# Varying a nanobody against a fish-egg lectin-like protein

A methionine lay between a largely nonpolar patch and a cluster of charged side chains on the target, a fish-egg lectin-like protein from *Synchiropus splendidus*. The structures here were computed rather than measured, so read every effect on binding as a prediction.

Target sequence: MKTAIALLLLSCFLAASHAFRCEEAPRYYGLRQFDAGQGMLVATNRYRTLMLTGTHWSLLSYQRFRHISIGRSGLWATDSSNKLFKMVGSKFLEATGLKLKVVAAGGNDFLMGVRASDNRTVCVRGSSALHYKGVGSVSWVLKTNIMKEISCGQNRCWAVDSSNRVYVMWNINQYCGGTSWVRVTGTSLKSVKVGQDGTVFGVMPNGVVCERRGITNSNPRGSSWREFPMCIAVDRLAYDLGRLWIASKSGLLLECRR

Starting nanobody: EVQLVESGGGLVQPGGSLRLSCAASGFTFSGSIMSWVRQAPGKGLEWVATILAIIPKTYYVDSVKGRFTISRDNAKKSLYLQMNSLRAEDTAVYYCARLRSAFLVGFREDDIDHRGQGTLVTVSS

Modelled complex:
């Protein structure tokens, strides 16, 4: 068992895919969810909130979160009761008035989320997203569609629904304007991630990673999907600024670069 | 055009103090991860300290902990390194750097997006 795992990891390092070179990230027990943004990788497990600092995971908080997201508006999280938190100074403080299963903090001046009561998408306005000081409620609006996961770049968000259909919304601003959710065809994704550079990666139900190609300002939904076979079946990923983190269901985490 | 201009280096006796400054322009300073790195004569680059942008955290190489303090002033687009209790082994050219990621221990040169031309610090009696 351990020898076969070691040989698999060595094979990833030596026989890198044509597009990526991968190496094992520092280990930490029980990592369940992670997000990349602003040059950082942040993660949660059952007990702690952590940040990757090169050779080890540094503690950010003893608070327990189900979902964490890092972006220009800050470090945001939701707990198992769907309460929304923002790190203000060194502490996560509750933002009231909205309960979210999922928070997406990658936008320039807004948050997106999946509302806990009905899984409808919501947008937190820039007045709250940028300036929440640790007390009180946030200002938000209801958006269309029911989604299970959302990820945002600067002014665009990508999402998947419970049937693994893919959507994009663009021209999102501090007032939570923008388009409706627009269907993107060509594949089914169980997960989608958007970097600050606008790059979009997804995970297909069979664990294959793909990238959306042809994204431009004039064609924000792009033109096609490109598949990347990886040395592991990918369960989760995070991406920002040329760094792709992929994880298996067993918790093996790899950092990949082109 | 991204520019980083270091200043404040000089000759100082062991035990002395210096404050380095870095003036930044051509990018959104307040959202950027910033570092000081140094290069001693005849040696490679060594990471010294990093200050994050979104999370208020600072990190230091072990040899400077307790003696050096990294700070930033986002309004002035300036990065600082306060160096106290200087030692001969701190002699190096010090560079202000913008980082792409938060890789602190096990410094990798490909994590540097830009760096300046440096300022020389000499610690000798």
């Amino acid at each position: 068992m351990k020898t076969a795992i070691a040989l698999l990891l060595l094979s990833c390092f030596l026989a890198a895919s044509h597009a990526f070179r991968c190496e094992e990230a520092p280990r930490y027990y029980g990592l369940r969810q992670f997000d990349a943004g602003q040059g950082m990788l942040v993660a949660t497990n059952r007990y702690r909130t952590l940040m990757l600092t090169g050779t080890h995971w540094s503690l950010l908080s003893y608070q327990r979160f189900r979902h964490i997201s890092i972006g220009r508006s800050g470090l945001w999280a939701t707990d198992s009761s769907n309460k929304l938190f923002k790190m203000v100074g060194s502490k996560f403080l509750e933002a009231t008035g909205l309960k979210l299963k999922v928070v997406a903090a990658g936008g320039n001046d807004f948050l997106m989320g999946v509302r806990a009561s009905d899984n409808r998408t919501v947008c937190v306005r820039g007045s709250s997203a940028l300036h929440y000081k640790g007390v009180g409620s946030v200002s938000w609006v209801l958006k269309t569609n029911i989604m299970k996961e959302i990820s945002c770049g600067q002014n665009r968000c990508w999402a998947v629904d419970s049937s693994n259909r893919v959507y994009v919304m663009w021209n999102i601003n501090q007032y939570c304007g923008g388009t409706s959710w627009v269907r993107v065809t060509g594949t089914s994704l169980k997960s989608v991630k958007v970097g600050q550079d606008g790059t979009v990666f997804g995970v297909m139900p069979n664990g294959v990673v793909c990238e959306r190609r042809g994204i431009t300002n004039s064609n924000p939904r792009g033109s096609s999907w490109r598949e990347f076979p990886m040395c592991i079946a990918v369960d989760r990923l995070a991406y920002d600024l040329g760094r792709l983190w992929i994880a298996s269901k067993s918790g093996l985490l790899l950092e990949c670069r082109r | 055009e991204v520019q980083l201009v270091e200043s404040g280096g000089g000759l100082v006796q062991p035990g002395g103090s210096l404050r380095l400054s870095c003036a930044a322009s051509g990018f959104t300073f307040s959202g950027s991860i910033m570092s000081w790195v140094r290069q001693a004569p005849g040696k490679g680059l060594e990471w010294v300290a990093t200050i994050l942008a979104i999370i208020p955290k600072t990190y230091y190489v072990d040899s400077v902990k307790g003696r050096f303090t990294i700070s930033r002033d986002n309004a002035k687009k300036s990065l600082y390194l306060q160096m106290n209790s200087l030692r001969a082994e701190d002699t190096a050219v010090y560079y202000c750097a913008r980082l792409r990621s938060a890789f602190l221990v096990g410094f990798r040169e490909d994590d540097i997006d830009h760096r300046g031309q440096g300022t020389l610090v000499t610690v000798s009696s």

Numbering runs sequentially along each chain, not by an antibody scheme. The binder's CDR2 loop covered target Met40, Met51 and Leu60, while its CDR3 loop reached target Gly39, Glu23, Arg243, Glu255 and Arg257. Each step changed the current lead, meaning the best binder so far, and only improvements were carried forward.

## Phenylalanine in place of Ile54, asparagine in place of Pro56

With both changes, predicted association was disfavored relative to the starting design. Ile54 had rested against target Gln38, Met40, Ile70 and Gly74, and Pro56 against target Gly89. The variant could not be placed reliably, and neither change could be blamed alone.

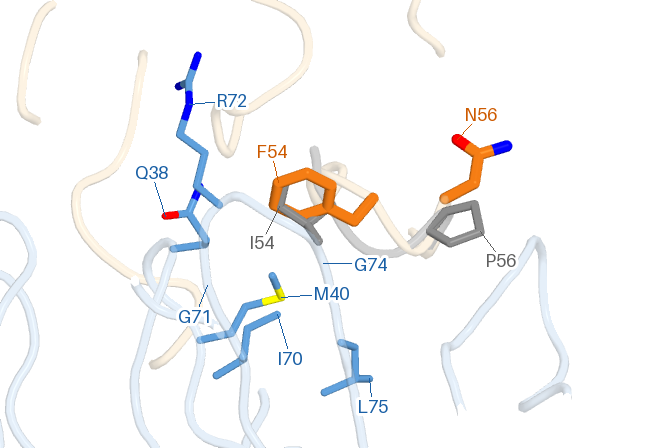
Phenylalanine and asparagine in place of Ile54 and Pro56 near target Met40 and Ile70, with old side chains gray, new ones orange and target residues blue. Here and below, any dashes link polar atoms that lie close in one sampled model; the text follows the consensus of the predictions, so the two can differ.

## Glutamine in place of both Ile54 and Asp110

Against this double glutamine variant, the predicted binding advantage went to the current lead. The changes removed a nonpolar side chain and the charge that paired with target Arg257, but no dependable structure showed which mattered.

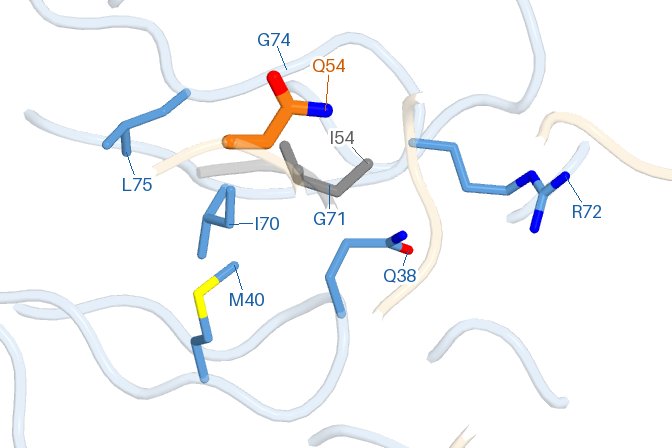
Glutamine in place of Ile54, near target Gln38, Met40 and Ile70.

## Glycine in place of Leu104

Introduced into the current lead, glycine produced a predicted gain in binding and was kept. Leucine had only grazed target Thr53 and Gly54, and glycine grazed just the latter. Contacts did not explain the gain, though glycine's backbone freedom may have helped the loop settle.

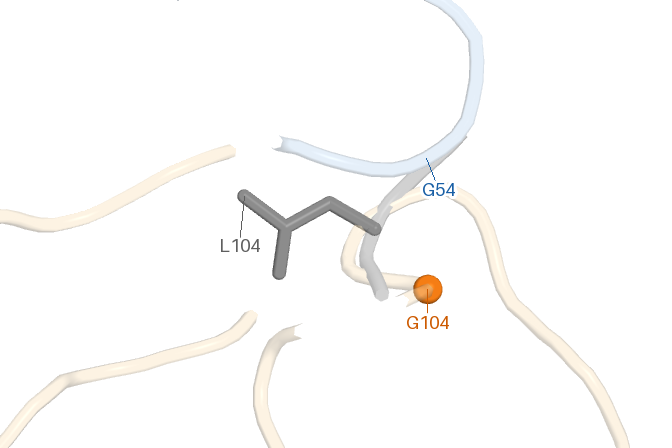
Glycine in place of Leu104 beside target Gly54, with the old binder overlaid on the new pose.

## Lysine in place of Ala102, isoleucine in place of Val105

The sequence containing both changes was predicted to bind more loosely. Ala102's backbone hydrogen bond to target Gly39 disappeared, and lysine found no stable partner. Isoleucine gained a backbone bond to target Thr53, but other contacts lapsed, including binder Arg108's salt bridge to target Glu23.

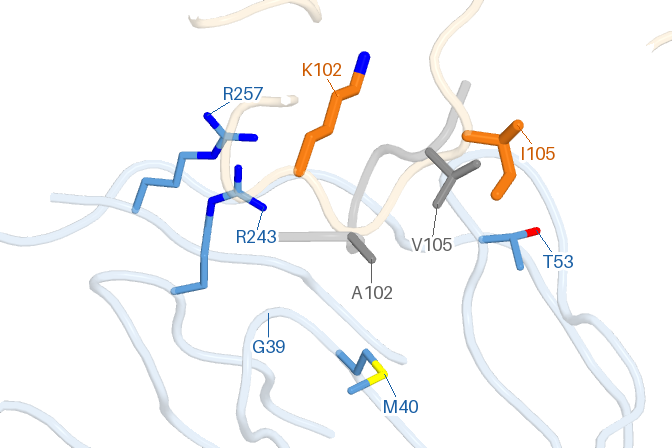
Lysine and isoleucine in place of Ala102 and Val105, with target Gly39 and Thr53.

## Aspartate in place of Ser101

The aspartate variant's modeled engagement faded sharply. Serine had sat against target Gly39, whereas the variant had no trustworthy placement. Partly burying a charge may have been costly, even with target Arg243 nearby.

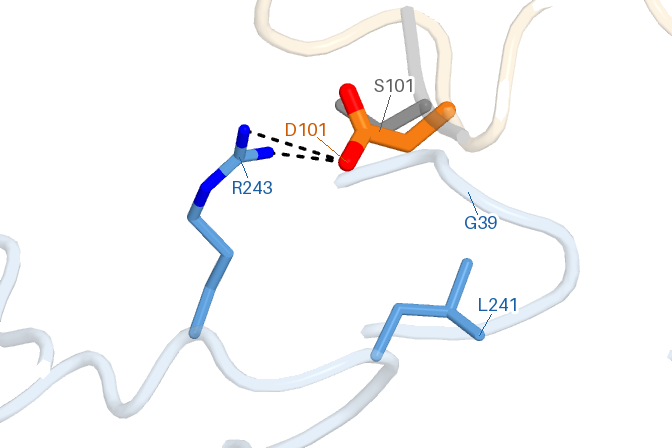
Aspartate in place of Ser101, near target Gly39, Leu241 and Arg243.

## Lysine in place of Arg108

The lysine variant was computed to bind about as strongly as the current lead, so arginine stayed. Arginine had formed salt bridges with target Glu23 and Glu255, while lysine held no lasting contact. Repulsion from target Arg243 and Arg257 may have offset the value of those bridges.

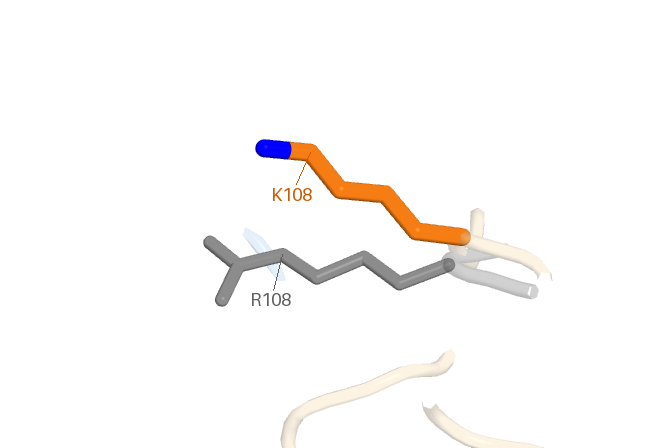
Lysine in place of Arg108, with the old binder overlaid on the new pose.

## Tryptophan in place of Asp110

For the binder carrying tryptophan, predicted association was on par with the current lead, which was retained. A salt bridge to target Arg257 gave way to glancing contacts, while binder Ile55 picked up target Ile70. That bridge therefore appeared dispensable here.

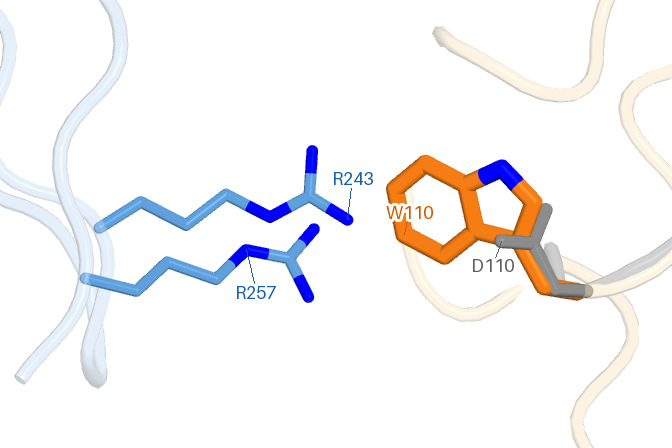
Tryptophan in place of Asp110 near target Arg243 and Arg257, with the old binder superimposed.

## Leucine in place of Ile54

Between the leucine variant and the current lead, predicted binding favored the lead. Isoleucine had touched target Gln38 and Gly74; leucine touched target Gln38, Met40 and Ile70. Because these side chains share a size but branch differently, shape probably mattered beyond hydrophobicity.

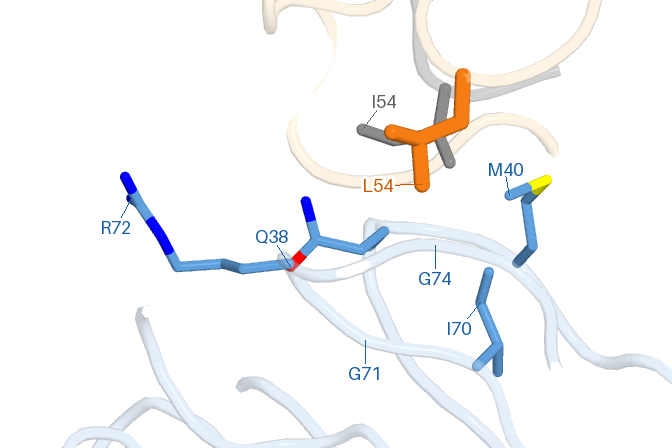
Leucine in place of Ile54, among target Gln38, Met40, Ile70 and Gly74.

## Phenylalanine in place of Ile55

Phenylalanine at this position produced a predicted loss in binding. Isoleucine had nestled among target Met40, Leu60 and Leu75. A rigid ring may have been too bulky there, although no reliable structure was available to confirm it.

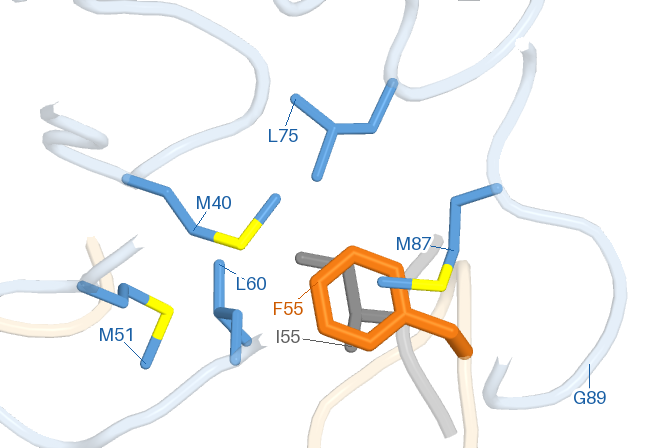
Phenylalanine in place of Ile55, near target Met40, Leu60 and Leu75.

## Phenylalanine in place of Lys57

The sequence containing this phenylalanine was predicted to bind far more tightly and became the current lead. Lysine had leaned only on target Leu60. The ring also reached target Ser58 and Met51, taking over the latter from binder Tyr59. Its broad, uncharged face plausibly covered this mostly nonpolar surface better.

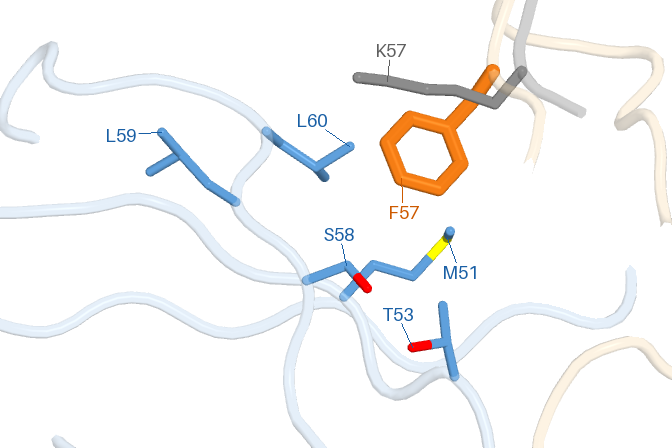
Phenylalanine in place of Lys57, with target Met51, Ser58 and Leu60.

## Tyrosine in place of both Ile54 and Arg100

The double tyrosine variant's predicted engagement fell steeply. Tyr54 hydrogen-bonded to target Gln38 and met target Met40, but gave up isoleucine's contacts with target Ile70, Arg72 and Gly74. Binder position 100 remained peripheral, pointing suspicion toward position 54 without isolating it.

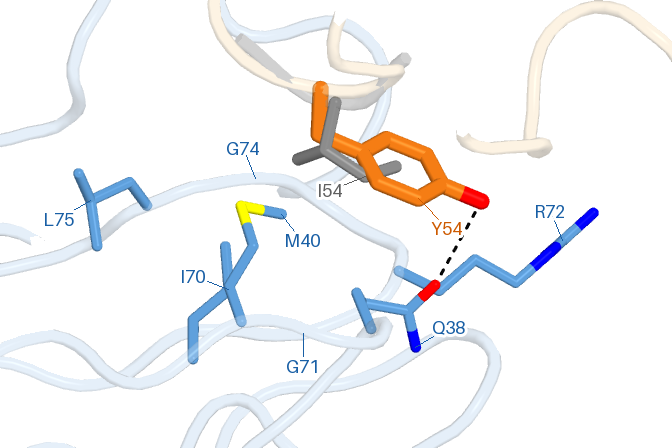
Tyrosine in place of Ile54, near target Gln38, Met40 and Gly74.

## Arginine in place of Gly106, glutamate in place of Asp111

This variant was computed to bind more strongly than the current lead, and both changes were kept. Where glycine had hardly met the target, arginine formed a salt bridge with target Glu23. Glutamate, longer than aspartate, preserved the bridge to target Arg243 and added target Arg257. Better charge pairing probably helped, though neither change was tested alone.

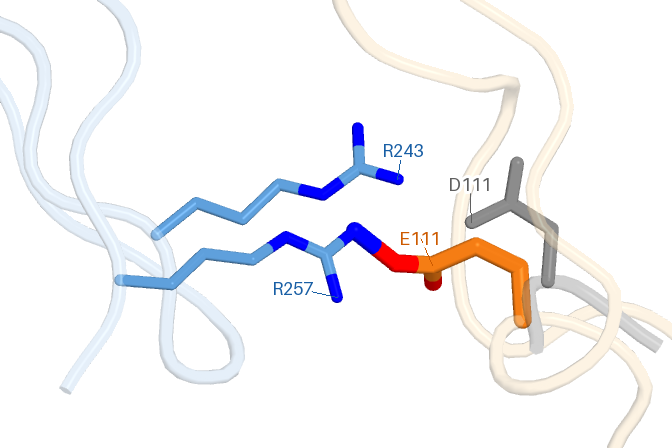
Glutamate in place of Asp111, with target Arg243 and Arg257.

## Methionine in place of Phe57

For the binder carrying methionine, predicted association was strongly disfavored. The ring had covered target Met51, Ser58 and Leu60, whereas methionine merely brushed the last, and several CDR3 contacts shifted too. A flexible nonpolar chain apparently could not substitute for a flat ring.

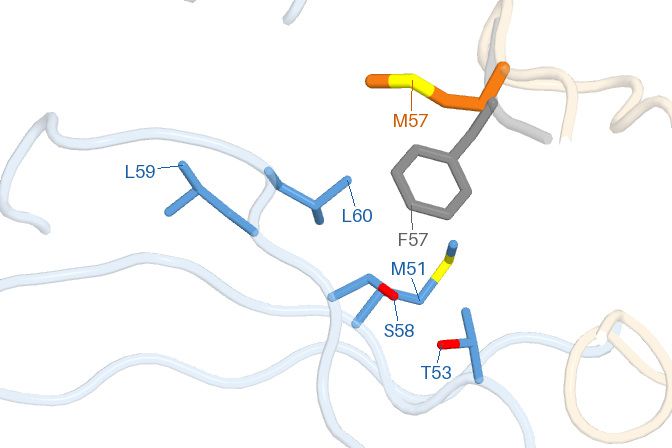
Methionine in place of Phe57, with target Met51, Ser58 and Leu60.

## Tyrosine in place of Ile54, glutamine in place of Asp110

Against this pair, the current lead held a large advantage in predicted binding. Tyrosine again bonded to target Gln38 while losing target Arg72 and Gly74, and glutamine forfeited the bridge to target Arg257. Since that bridge had earlier seemed dispensable, tyrosine was the likelier cause.

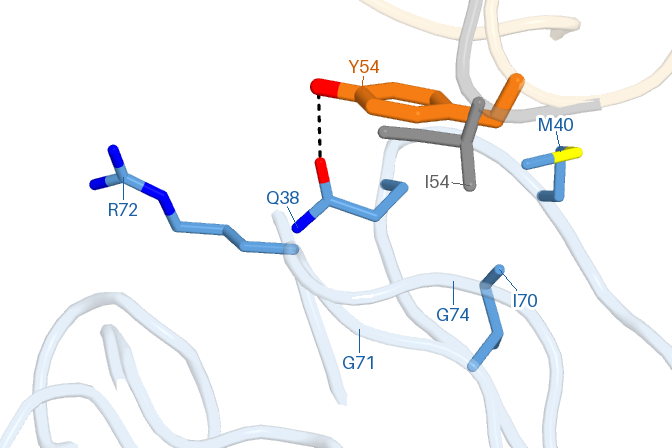
Tyrosine in place of Ile54, with target Gln38, Arg72 and Gly74.

## Tyrosine in place of Ser101

Introduced into the current lead, tyrosine made no appreciable difference to predicted binding and was not kept. It traded serine's hydrogen bond to target Arg243 for packing against that residue and target Leu241. This tolerance of bulk suggested that aspartate's earlier problem was charge.

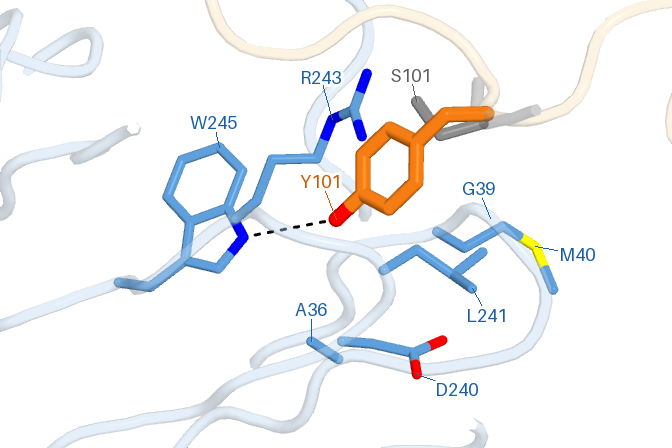
Tyrosine in place of Ser101, near target Gly39, Leu241 and Arg243.

## Alanine in place of Phe103

The sequence containing alanine was predicted to bind more tightly and became the current lead. Phenylalanine had offered only a backbone hydrogen bond to target Arg243. Alanine instead bonded to the backbone of target Gly39 and touched target Met40. Removing the ring may have let the loop reseat.

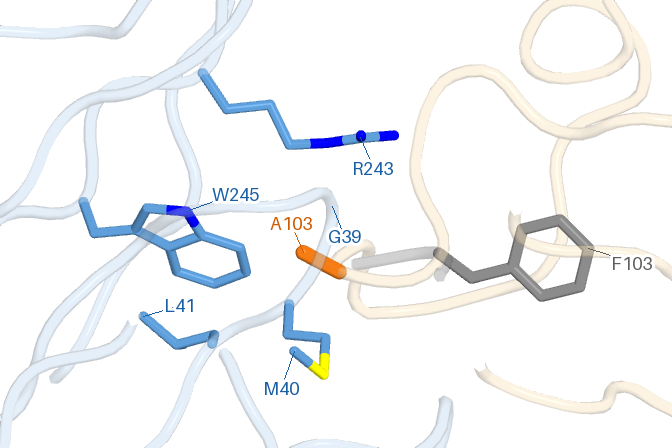
Alanine in place of Phe103, with target Gly39, Met40 and Arg243.

## Leucine in place of Ala103

The leucine variant's modeled engagement remained roughly steady, so alanine stayed. Leucine lay against target Gly54, without alanine's contacts to target Gly39 and Met40. The previous gain may thus have owed more to losing the ring than to those particular contacts.

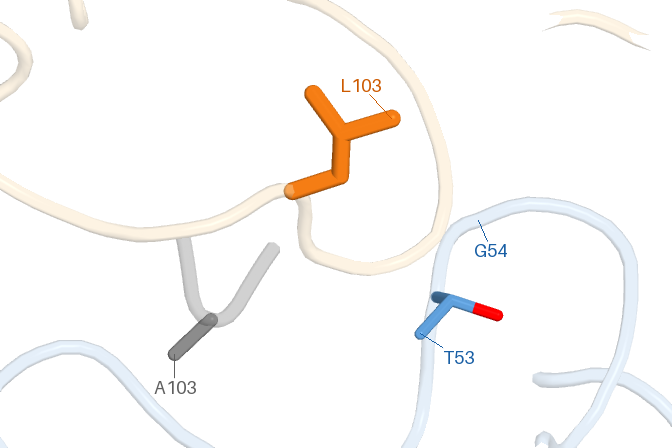
Leucine in place of Ala103 near target Thr53 and Gly54, with the old binder superimposed.

## The resulting design

The best design overall carried Phe57, Ala103, Gly104, Arg106 and Glu111, and was predicted to bind far more strongly than the start, with a confidently modeled interface.

Final sequence: EVQLVESGGGLVQPGGSLRLSCAASGFTFSGSIMSWVRQAPGKGLEWVATILAIIPFTYYVDSVKGRFTISRDNAKKSLYLQMNSLRAEDTAVYYCARLRSAAGVRFREDEIDHRGQGTLVTVSS

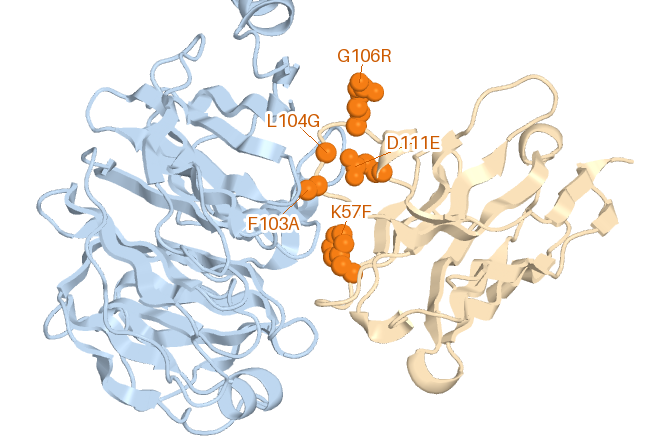
The whole complex, with the target pale blue, the binder pale orange and side chains that differ from the start as orange spheres.

## What this target wants from a binder

The predictions favored closely fitted nonpolar side chains in CDR2: isoleucine at 54 and 55 around target Met40, and phenylalanine at 57 across target Met51, Ser58 and Leu60. Every variant replacing one of these fared worse, even with leucine at 54 or methionine at 57.

In CDR3, they favored alanine or leucine over phenylalanine at 103, and glycine at 104, next to binder Ala102's backbone bond to target Gly39. Binder Arg106 and Glu111 were favored together, facing target Glu23 and Arg243 respectively. Binder positions 108 and 110 each tolerated losing salt bridges, so a visible bridge was no guarantee of a net contribution.

The predictions argued against aromatic rings at binder positions 54 and 55, aspartate at 101, and lysine at 102 combined with isoleucine at 105.